The target was the HPt domain of pseudo histidine-containing phosphotransfer protein 1 from Oryza sativa subsp. japonica: SPNFVEEVVTLFFKDSGRLMSNIEQALEKYPRDFNRWDTYMQQLKGSCSSIGASRMKNECMSFRDSCGQGNVEGCMRSFQKVKREHAVLRQKLESY

The starting antibody Fv had heavy (HC) and light (LC) chains, each numbered sequentially: VH: EVQLVQSGAEVKKPGSSVKVSCKASGGSFSFAIISWVRQAPGQGLEWMGGIVIMFRKANYAQKFQGRVTITADESTSTAYMELSSLRSEDTAVYYCARDSSDSPGPFWSWGQGTLVTVSS VL: NFMLTQPHSVSESPGKTVTISCTRSSGNIAKNGVYWYQQRPGSAPTTVIYRNKNRPSGVPDRFSGSIDSSSNSASLTISGLKTEDEADYYCQSRDISSNVDVFGGGTKLTVL

Here is the predicted structure of the unmutated complex.
């Protein structure tokens, strides 16, 4: 139903916004804490899967790969791409 | 191919300050953590602090808290370390170092070192 | 904060094996990655082991790293010693809770 889709999208942006804020704070406060960073990103990746946000999900996966390698620059770069894809997705869905 | 080029050697009097620069090339400066490590003559490596460039967030070893300031200028891809209230025991080679852009870990790329001599 | 304790010096003959220990004074060494750096006189350090046991490209496989949780220590092992391995070696780890990096005191390796 139209109400169900709107509710799912609304919940996604609420949850993803909170998760992205948690990730950003973790990057600042706990540098090189890859386990903590990955835990939040795993949740965000799951949320992306539930609404079919494949571009954003791919950047979440890249972030997680960088966490596994201990690659700080890769994590930072992928996080900025996650933020960019989130903003693009929000713009597209709000204009409907 | 990250390269870090530091400013030249300095001779300072006790009580003064020194500001060492560290210009980065290669990789993305904004996504880096730049660290400062010193080594007194004949001594080991001593971590002083570091800065997460993206957030301009510096953290310091307790020993240096209050005397060291670490900053960065993204427009010139340059990090700075300023140490104040210098004493003779601050005579050391000061290194900047950066995490690997290709994943191996912290303190991967090092500057050439800057000798700071504190004498009257 | 914690300390990382290394022997002041070790020596061994070419072709033999040496192990350099790195003992953490408090907290759990297994929870944070341990890194090993080689420094030759007049030069900046270079990484020989990252995240406990991994070798950077270009580091010979005769260099290896390990963790012993029961003694709260890390070890750098160099087999088939060559005279070019003569250098100072530092272990390093991070205290994530206090956001500081800690270096061991360093070990001078003599190959003779």
């Amino acid at each position: 139903s139209p109400n169900f889709v709107e509710e799912v999208v609304t919940l996604f942006f609420k949850d993803s916004g909170r998760l992205m804020s948690n990730i950003e704070q973790a990057l600042e406060k706990y540098p090189r804490d890859f386990n903590r960073w990955d835990t939040y990103m795993q949740q965000l990746k799951g949320s992306c899967s539930s609404i079919g946000a494949s571009r954003m999900k791919n950047e979440c996966m890249s972030f997680r790969d960088s966490c596994g390698q201990g690659n700080v620059e890769g994590c930072m770069r992928s996080f900025q791409k996650v933020k960019r894809e989130h903003a693009v997705l929000r713009q597209k869905l709000e204009s409907y | 191919e990250v390269q870090l080029v530091q400013s030249g050697a300095e001779v300072k009097k006790p009580g003064s300050s020194v500001k060492v620069s560290c210009k980065a090339s290669g990789g993305s400066f904004s996504f880096a953590i730049i660290s400062w490590v010193r080594q007194a003559p004949g001594q080991g490596l001593e971590w002083m602090g570091g800065i997460v460039i993206m957030f301009r967030k510096a953290n310091y070893a307790q020993k240096f808290q209050g005397r060291v300031t670490i900053t960065a200028d993204e427009s010139t891809s340059t990090a700075y370390m300023e140490l104040s209230s210098l004493r003779s025991e601050d005579t050391a080679v000061y290194y900047c170092a950066r995490d690997s852009s290709d994943s191996p870990g912290p303190f991967w790329s090092w500057g050439q070192g800057t000798l700071v001599t504190v004498s009257s | 904060n914690f300390m990382l304790t290394q022997p002041h010096s070790v020596s061994e003959s070419p072709g033999k094996t040496v192990t350099i220990s790195c003992t953490r004074s408090s907290g759990n060494i297994a929870k944070n990655g341990v890194y090993w750096y080689q420094q030759r006189p007049g030069s900046a350090p270079t990484t020989v082991i990252y995240r406990n046991k991994n070798r950077p490209s270009g580091v010979p496989d005769r260099f290896s790293g390990s963790i012993d949780s029961s003694s709260n220590s890390a070890s750098l092992t160099i087999s088939g010693l060559k005279t070019e391995d003569e250098a100072d070696y530092y272990c390093q780890s991070r205290d994530i809770s206090s956001n500081v990096d800690v270096f061991g005191g360093g070990t001078k390796l003599t190959v003779l």

All structures and binding effects came from computation rather than experiment.

The first mutant had leucine in place of HC Ile33, which touched target Arg32 and Val72, and isoleucine in place of HC Met54, which touched target Met76 and Gln80. Predicted affinity was far lower than for the starting design, which remained the reference. The pose shifted, with HC Leu33 only grazing target Arg32 and HC Ile54 disengaged, suggesting a poorer hydrophobic fit.

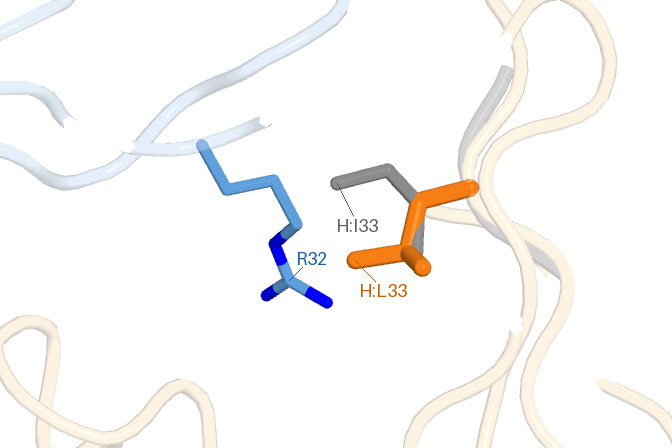
Leucine (orange) in place of HC Ile33 (gray) near target Arg32 (blue), with the old binder overlaid on the new pose. These views use one predicted model apiece and draw its polar contacts as dashes; the description keeps to bonds found in a majority of the models.

Next came glutamate in place of HC Phe31, histidine in place of LC Ile96 and alanine in place of LC Asp101. On the target, the phenylalanine had covered Glu73, Met76, Arg77 and Gln80, the isoleucine touched Asp33, and the aspartate paired with Arg32. The predicted effect was strongly negative. No reliable pose emerged, leaving the cause unresolved.

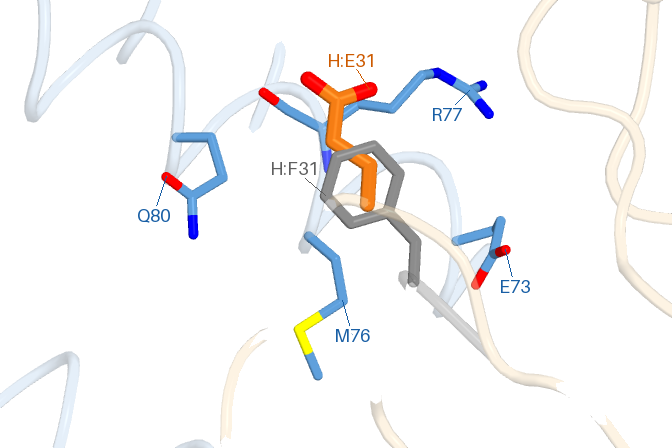
Glutamate in place of HC Phe31, with target Glu73, Met76, Arg77 and Gln80.

Lysine in place of HC Ser103, which had no stable target contact, was predicted to be slightly helpful, and this mutant became the reference. The lysine only brushed target Gly70, while LC Arg51 lost its packing on target Gln69 and LC Asp101 its salt bridge. These contacts did not explain the gain.

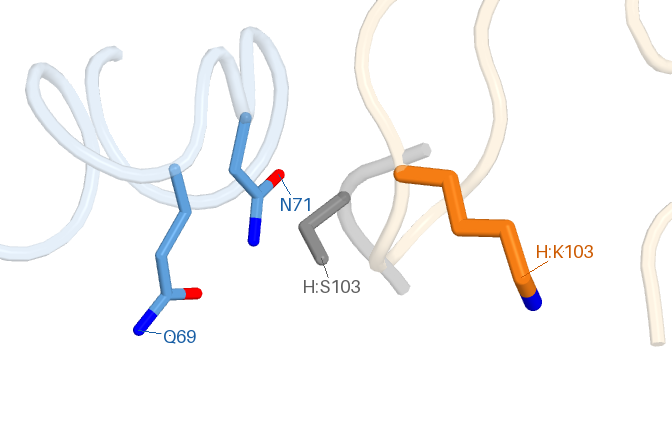
Lysine in place of HC Ser103, with target Gln69 and Asn71.

Glutamine was put in place of both HC Ile33, which lay against target Arg32 and Val72, and HC Pro104, which touched target Gly70. The modelled interface deteriorated. HC Gln33 hydrogen-bonded to target Arg32 and the Pro31 backbone, while HC Gln104 made no lasting contact. The new bonds may not have repaid burying a polar group or loosening the loop.

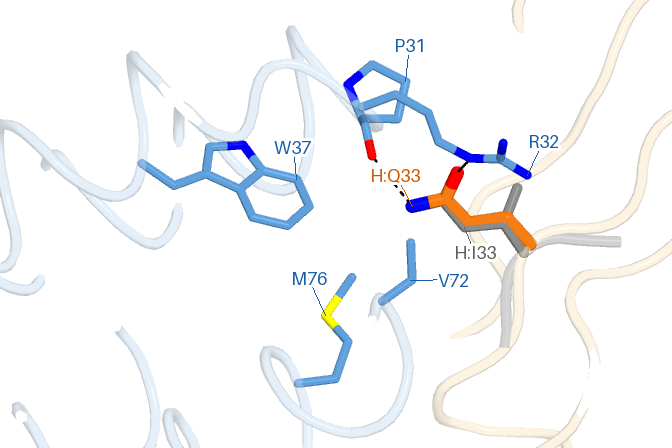
Glutamine in place of HC Ile33, with target Pro31, Arg32, Trp37, Val72 and Met76.

Another mutant had arginine in place of HC Ser28, which grazed target Glu73 and Arg77, leucine in place of HC Phe31 on that same helix, and serine in place of HC Lys103, near target Gly70. It was a poorer predicted binder. HC Arg28 made a backbone hydrogen bond to target Glu73 but approached target Arg77, and HC Leu31 missed target Gln80. Charge repulsion, reduced packing and removal of the lysine could each have contributed.

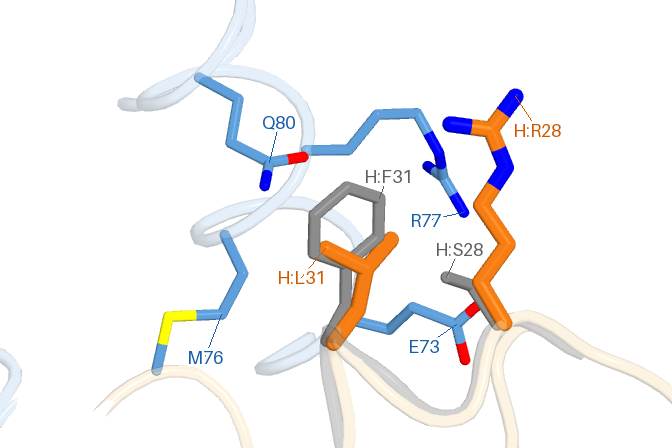
Leucine in place of HC Phe31 and arginine in place of HC Ser28, with target Glu73, Met76, Arg77 and Gln80.

Aspartate in place of HC Lys57, which touched target Glu28, was combined with histidine in place of HC Pro104, which touched target Gly70. Predicted affinity was much lower, and the pose was uncertain. An acid facing target Glu28 may have been repelled.

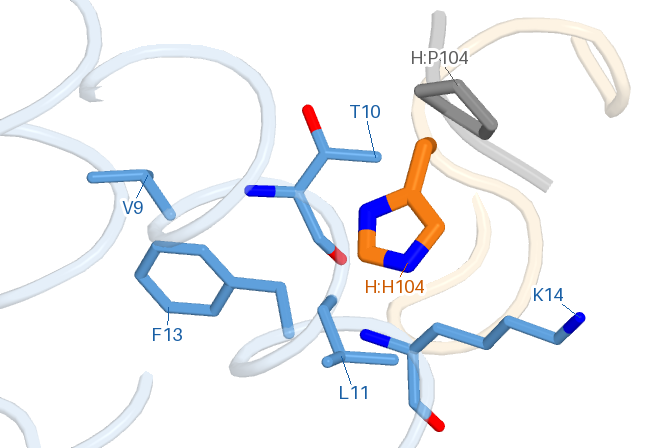
Histidine in place of HC Pro104, with target Val9, Thr10, Leu11, Phe13 and Lys14, and the old binder overlaid on the new pose.

Tyrosines in place of HC Phe31 and HC Phe55 accompanied lysine in place of LC Asn99. The old residues had touched, respectively, the target's Glu73 to Gln80 patch, its Glu24, Leu27 and Glu28, and its Pro31. The modelled interface improved, and all three edits entered the reference. HC Tyr31 kept the same partners, while HC Tyr55 added a hydrogen bond to target Glu24 and contact with target Met76. LC Lys99 lay along target Lys29 and Tyr30, hydrogen-bonding to the former's backbone. Either new bond might have helped.

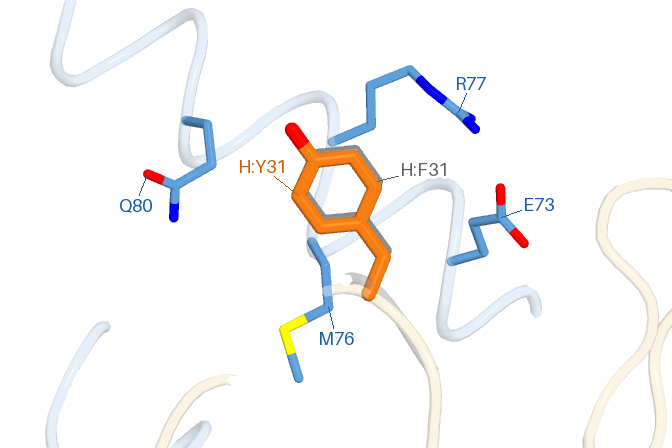
Tyrosine in place of HC Phe31, with target Glu73, Met76, Arg77 and Gln80.

The following mutant had isoleucine in place of HC Met54, which touched target Gln80, with phenylalanine in place of HC Tyr55 and glycine in place of LC Lys99, the partners of target Glu24 and Lys29. It was a far poorer predicted binder. HC Ile54 still reached target Gln80, but both hydrogen bonds vanished, as did one from LC Arg94 to target Pro31, plausibly accounting for the decline.

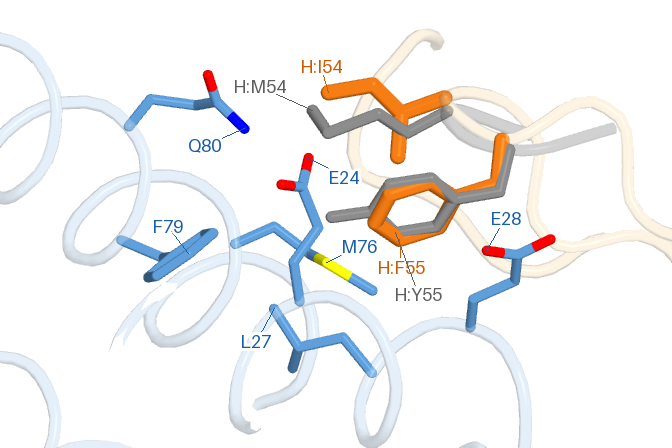
Phenylalanine in place of HC Tyr55 and isoleucine in place of HC Met54, with target Glu24, Leu27, Glu28, Met76, Phe79 and Gln80.

Phenylalanine in place of HC Tyr55, which bonded to target Glu24, was then tried alone. It was predicted to be very harmful. The ring still rested on target Glu24, Leu27 and Glu28 but lost the hydrogen bond and contact with target Met76. This isolated the hydroxyl, which probably anchored the ring to the carboxylate.

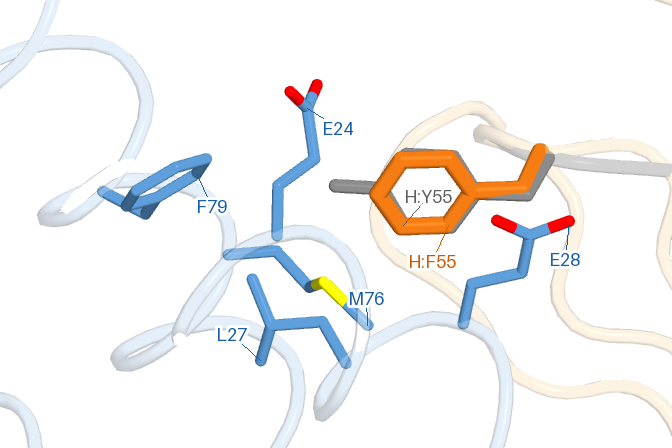
Phenylalanine in place of HC Tyr55, with target Glu24, Leu27, Glu28, Met76 and Phe79.

Threonine in place of HC Ser28, near target Glu73 and Arg77, came with leucine in place of HC Val52, which touched target Pro31, and glycine in place of LC Lys99, which bonded to target Lys29. Predicted affinity fell sharply. HC Thr28 gained a backbone hydrogen bond to target Glu73, but the glycine lost the lysine's bond. HC Leu52 met target Met76 instead of Pro31, perhaps disturbing HC Tyr55, which left target Leu27.

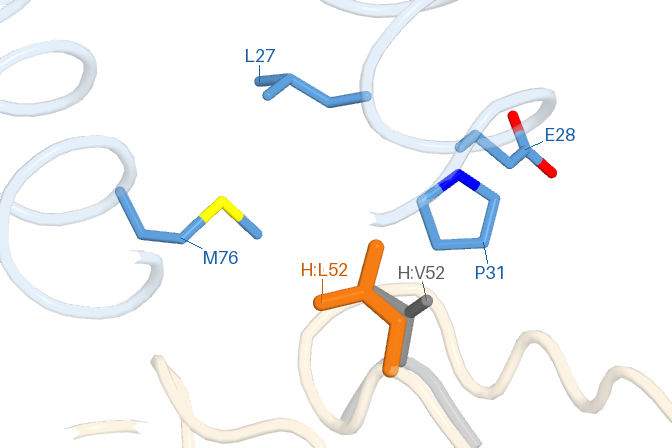
Leucine in place of HC Val52, with target Leu27, Glu28, Pro31 and Met76.

Leucines were placed at HC Ile33, against target Arg32 and Val72, and HC Val52, against target Pro31. The predicted effect was negative. HC Leu33 retained both partners, whereas HC Leu52 again traded target Pro31 for Met76, suggesting that the compact valine fitted better.

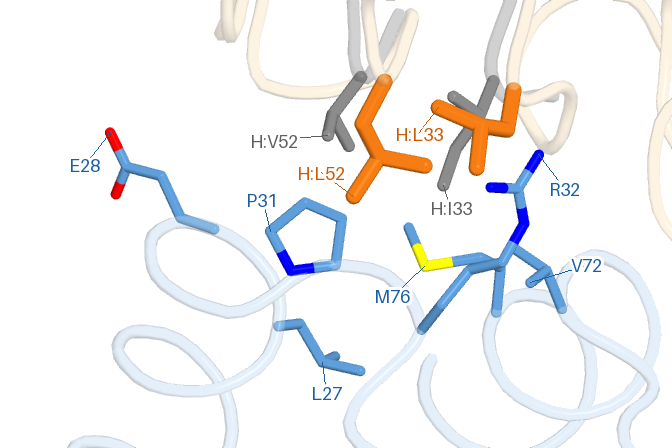
Leucines in place of HC Ile33 and HC Val52, with target Leu27, Glu28, Pro31, Arg32, Val72 and Met76.

Tyrosines went in place of HC Ser28, near target Glu73 and Arg77; HC Asp99, salt-bridged to target Arg32; and LC Arg51, against target Gln69. The modelled interface deteriorated greatly. Of the three, only HC Tyr99 engaged the target, touching Arg32 and Val72 and bonding to the Gly70 backbone. These contacts probably could not replace the charge pair.

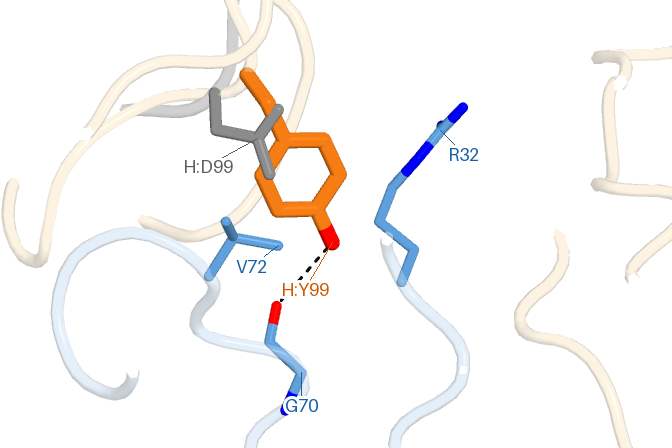
Tyrosine in place of HC Asp99, with target Arg32, Gly70 and Val72.

A single edit put glutamine in place of HC Asp99, which paired with target Arg32 and touched target Val72. Predicted affinity was far lower. No dependable pose was found, consistent with a need for negative charge here.

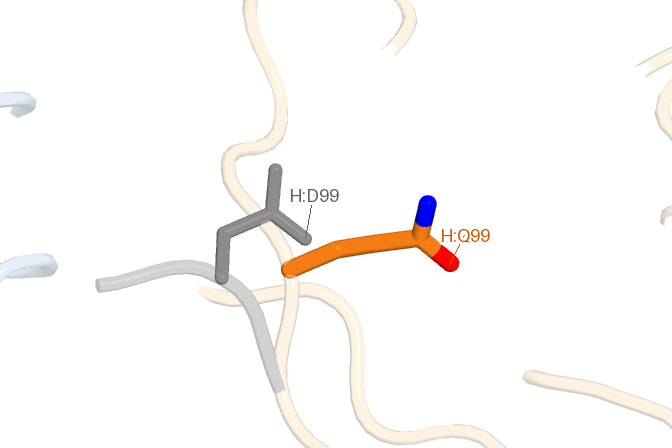
Glutamine in place of HC Asp99, with the old binder overlaid on the new pose and no target residue near enough to draw.

Leucine in place of HC Ile33, beside target Arg32 and Val72, was paired with valine in place of LC Arg94, which bonded to the target's Pro31 backbone and lay against its Arg32. The predicted effect was slightly negative. HC Leu33 kept its partners, and LC Val94 still touched target Arg32 but lost the hydrogen bond. Relief of repulsion between the arginines may have softened that loss.

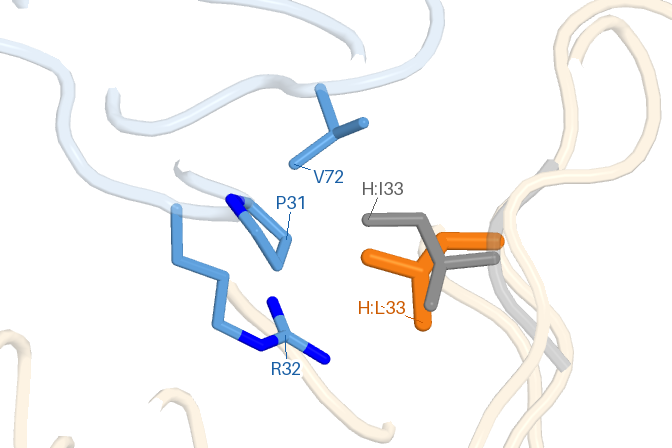
Leucine in place of HC Ile33, with target Pro31, Arg32 and Val72.

Arginine in place of HC Lys57, which touched target Glu28, was paired with tyrosine in place of LC Arg94, which engaged target Pro31 and Arg32. Predicted affinity was higher, and both edits were kept. HC Arg57 formed a salt bridge with target Glu28, while LC Tyr94 preserved the backbone hydrogen bond and rested on target Pro31 and Arg32. Better charge matching at either site probably outweighed the loss of the LC Asp101 salt bridge, which the previous reference had regained.

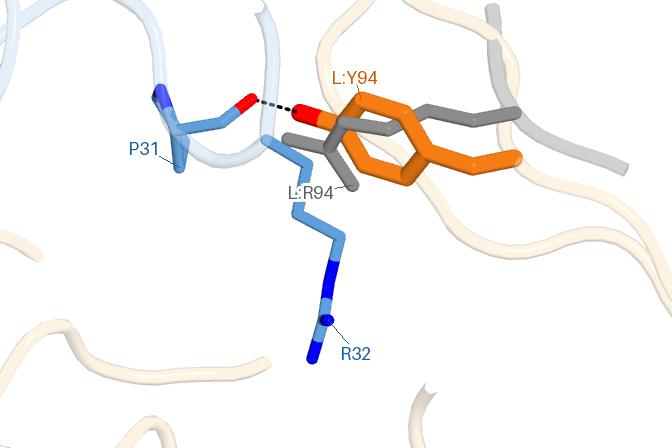
Tyrosine in place of LC Arg94, with target Pro31 and Arg32.

This mutant was the best overall and a far better predicted binder than the start: VH: EVQLVQSGAEVKKPGSSVKVSCKASGGSFSYAIISWVRQAPGQGLEWMGGIVIMYRRANYAQKFQGRVTITADESTSTAYMELSSLRSEDTAVYYCARDSSDKPGPFWSWGQGTLVTVSS VL: NFMLTQPHSVSESPGKTVTISCTRSSGNIAKNGVYWYQQRPGSAPTTVIYRNKNRPSGVPDRFSGSIDSSSNSASLTISGLKTEDEADYYCQSYDISSKVDVFGGGTKLTVL

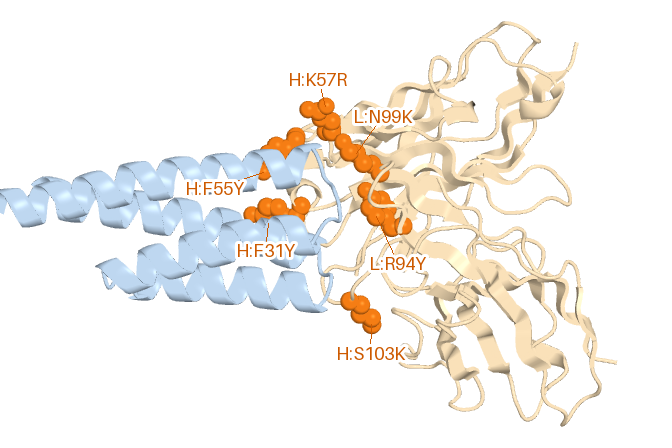
The final complex, with the target pale blue, the binder pale orange and side chains differing from the start as orange spheres.

The predictions most clearly favored tyrosine at HC 55, bonded to target Glu24, and aspartate at HC 99, paired with target Arg32; lysine at HC 103 gave a small, unexplained benefit. Combined edits supported, less certainly, an aromatic ring at HC 31 over the target's Met76 helix, branched hydrophobic HC Ile33 and Val52 near target Val72 and Pro31, and HC Arg57 opposite target Glu28. They also supported LC Tyr94 and Lys99 as hydrogen-bond donors to the target backbone. The predictions disfavored removing the HC 55 hydroxyl or the HC 99 charge, as well as combinations placing leucine at HC 33 or 52, an acid at HC 31 or 57, or glycine at LC 99.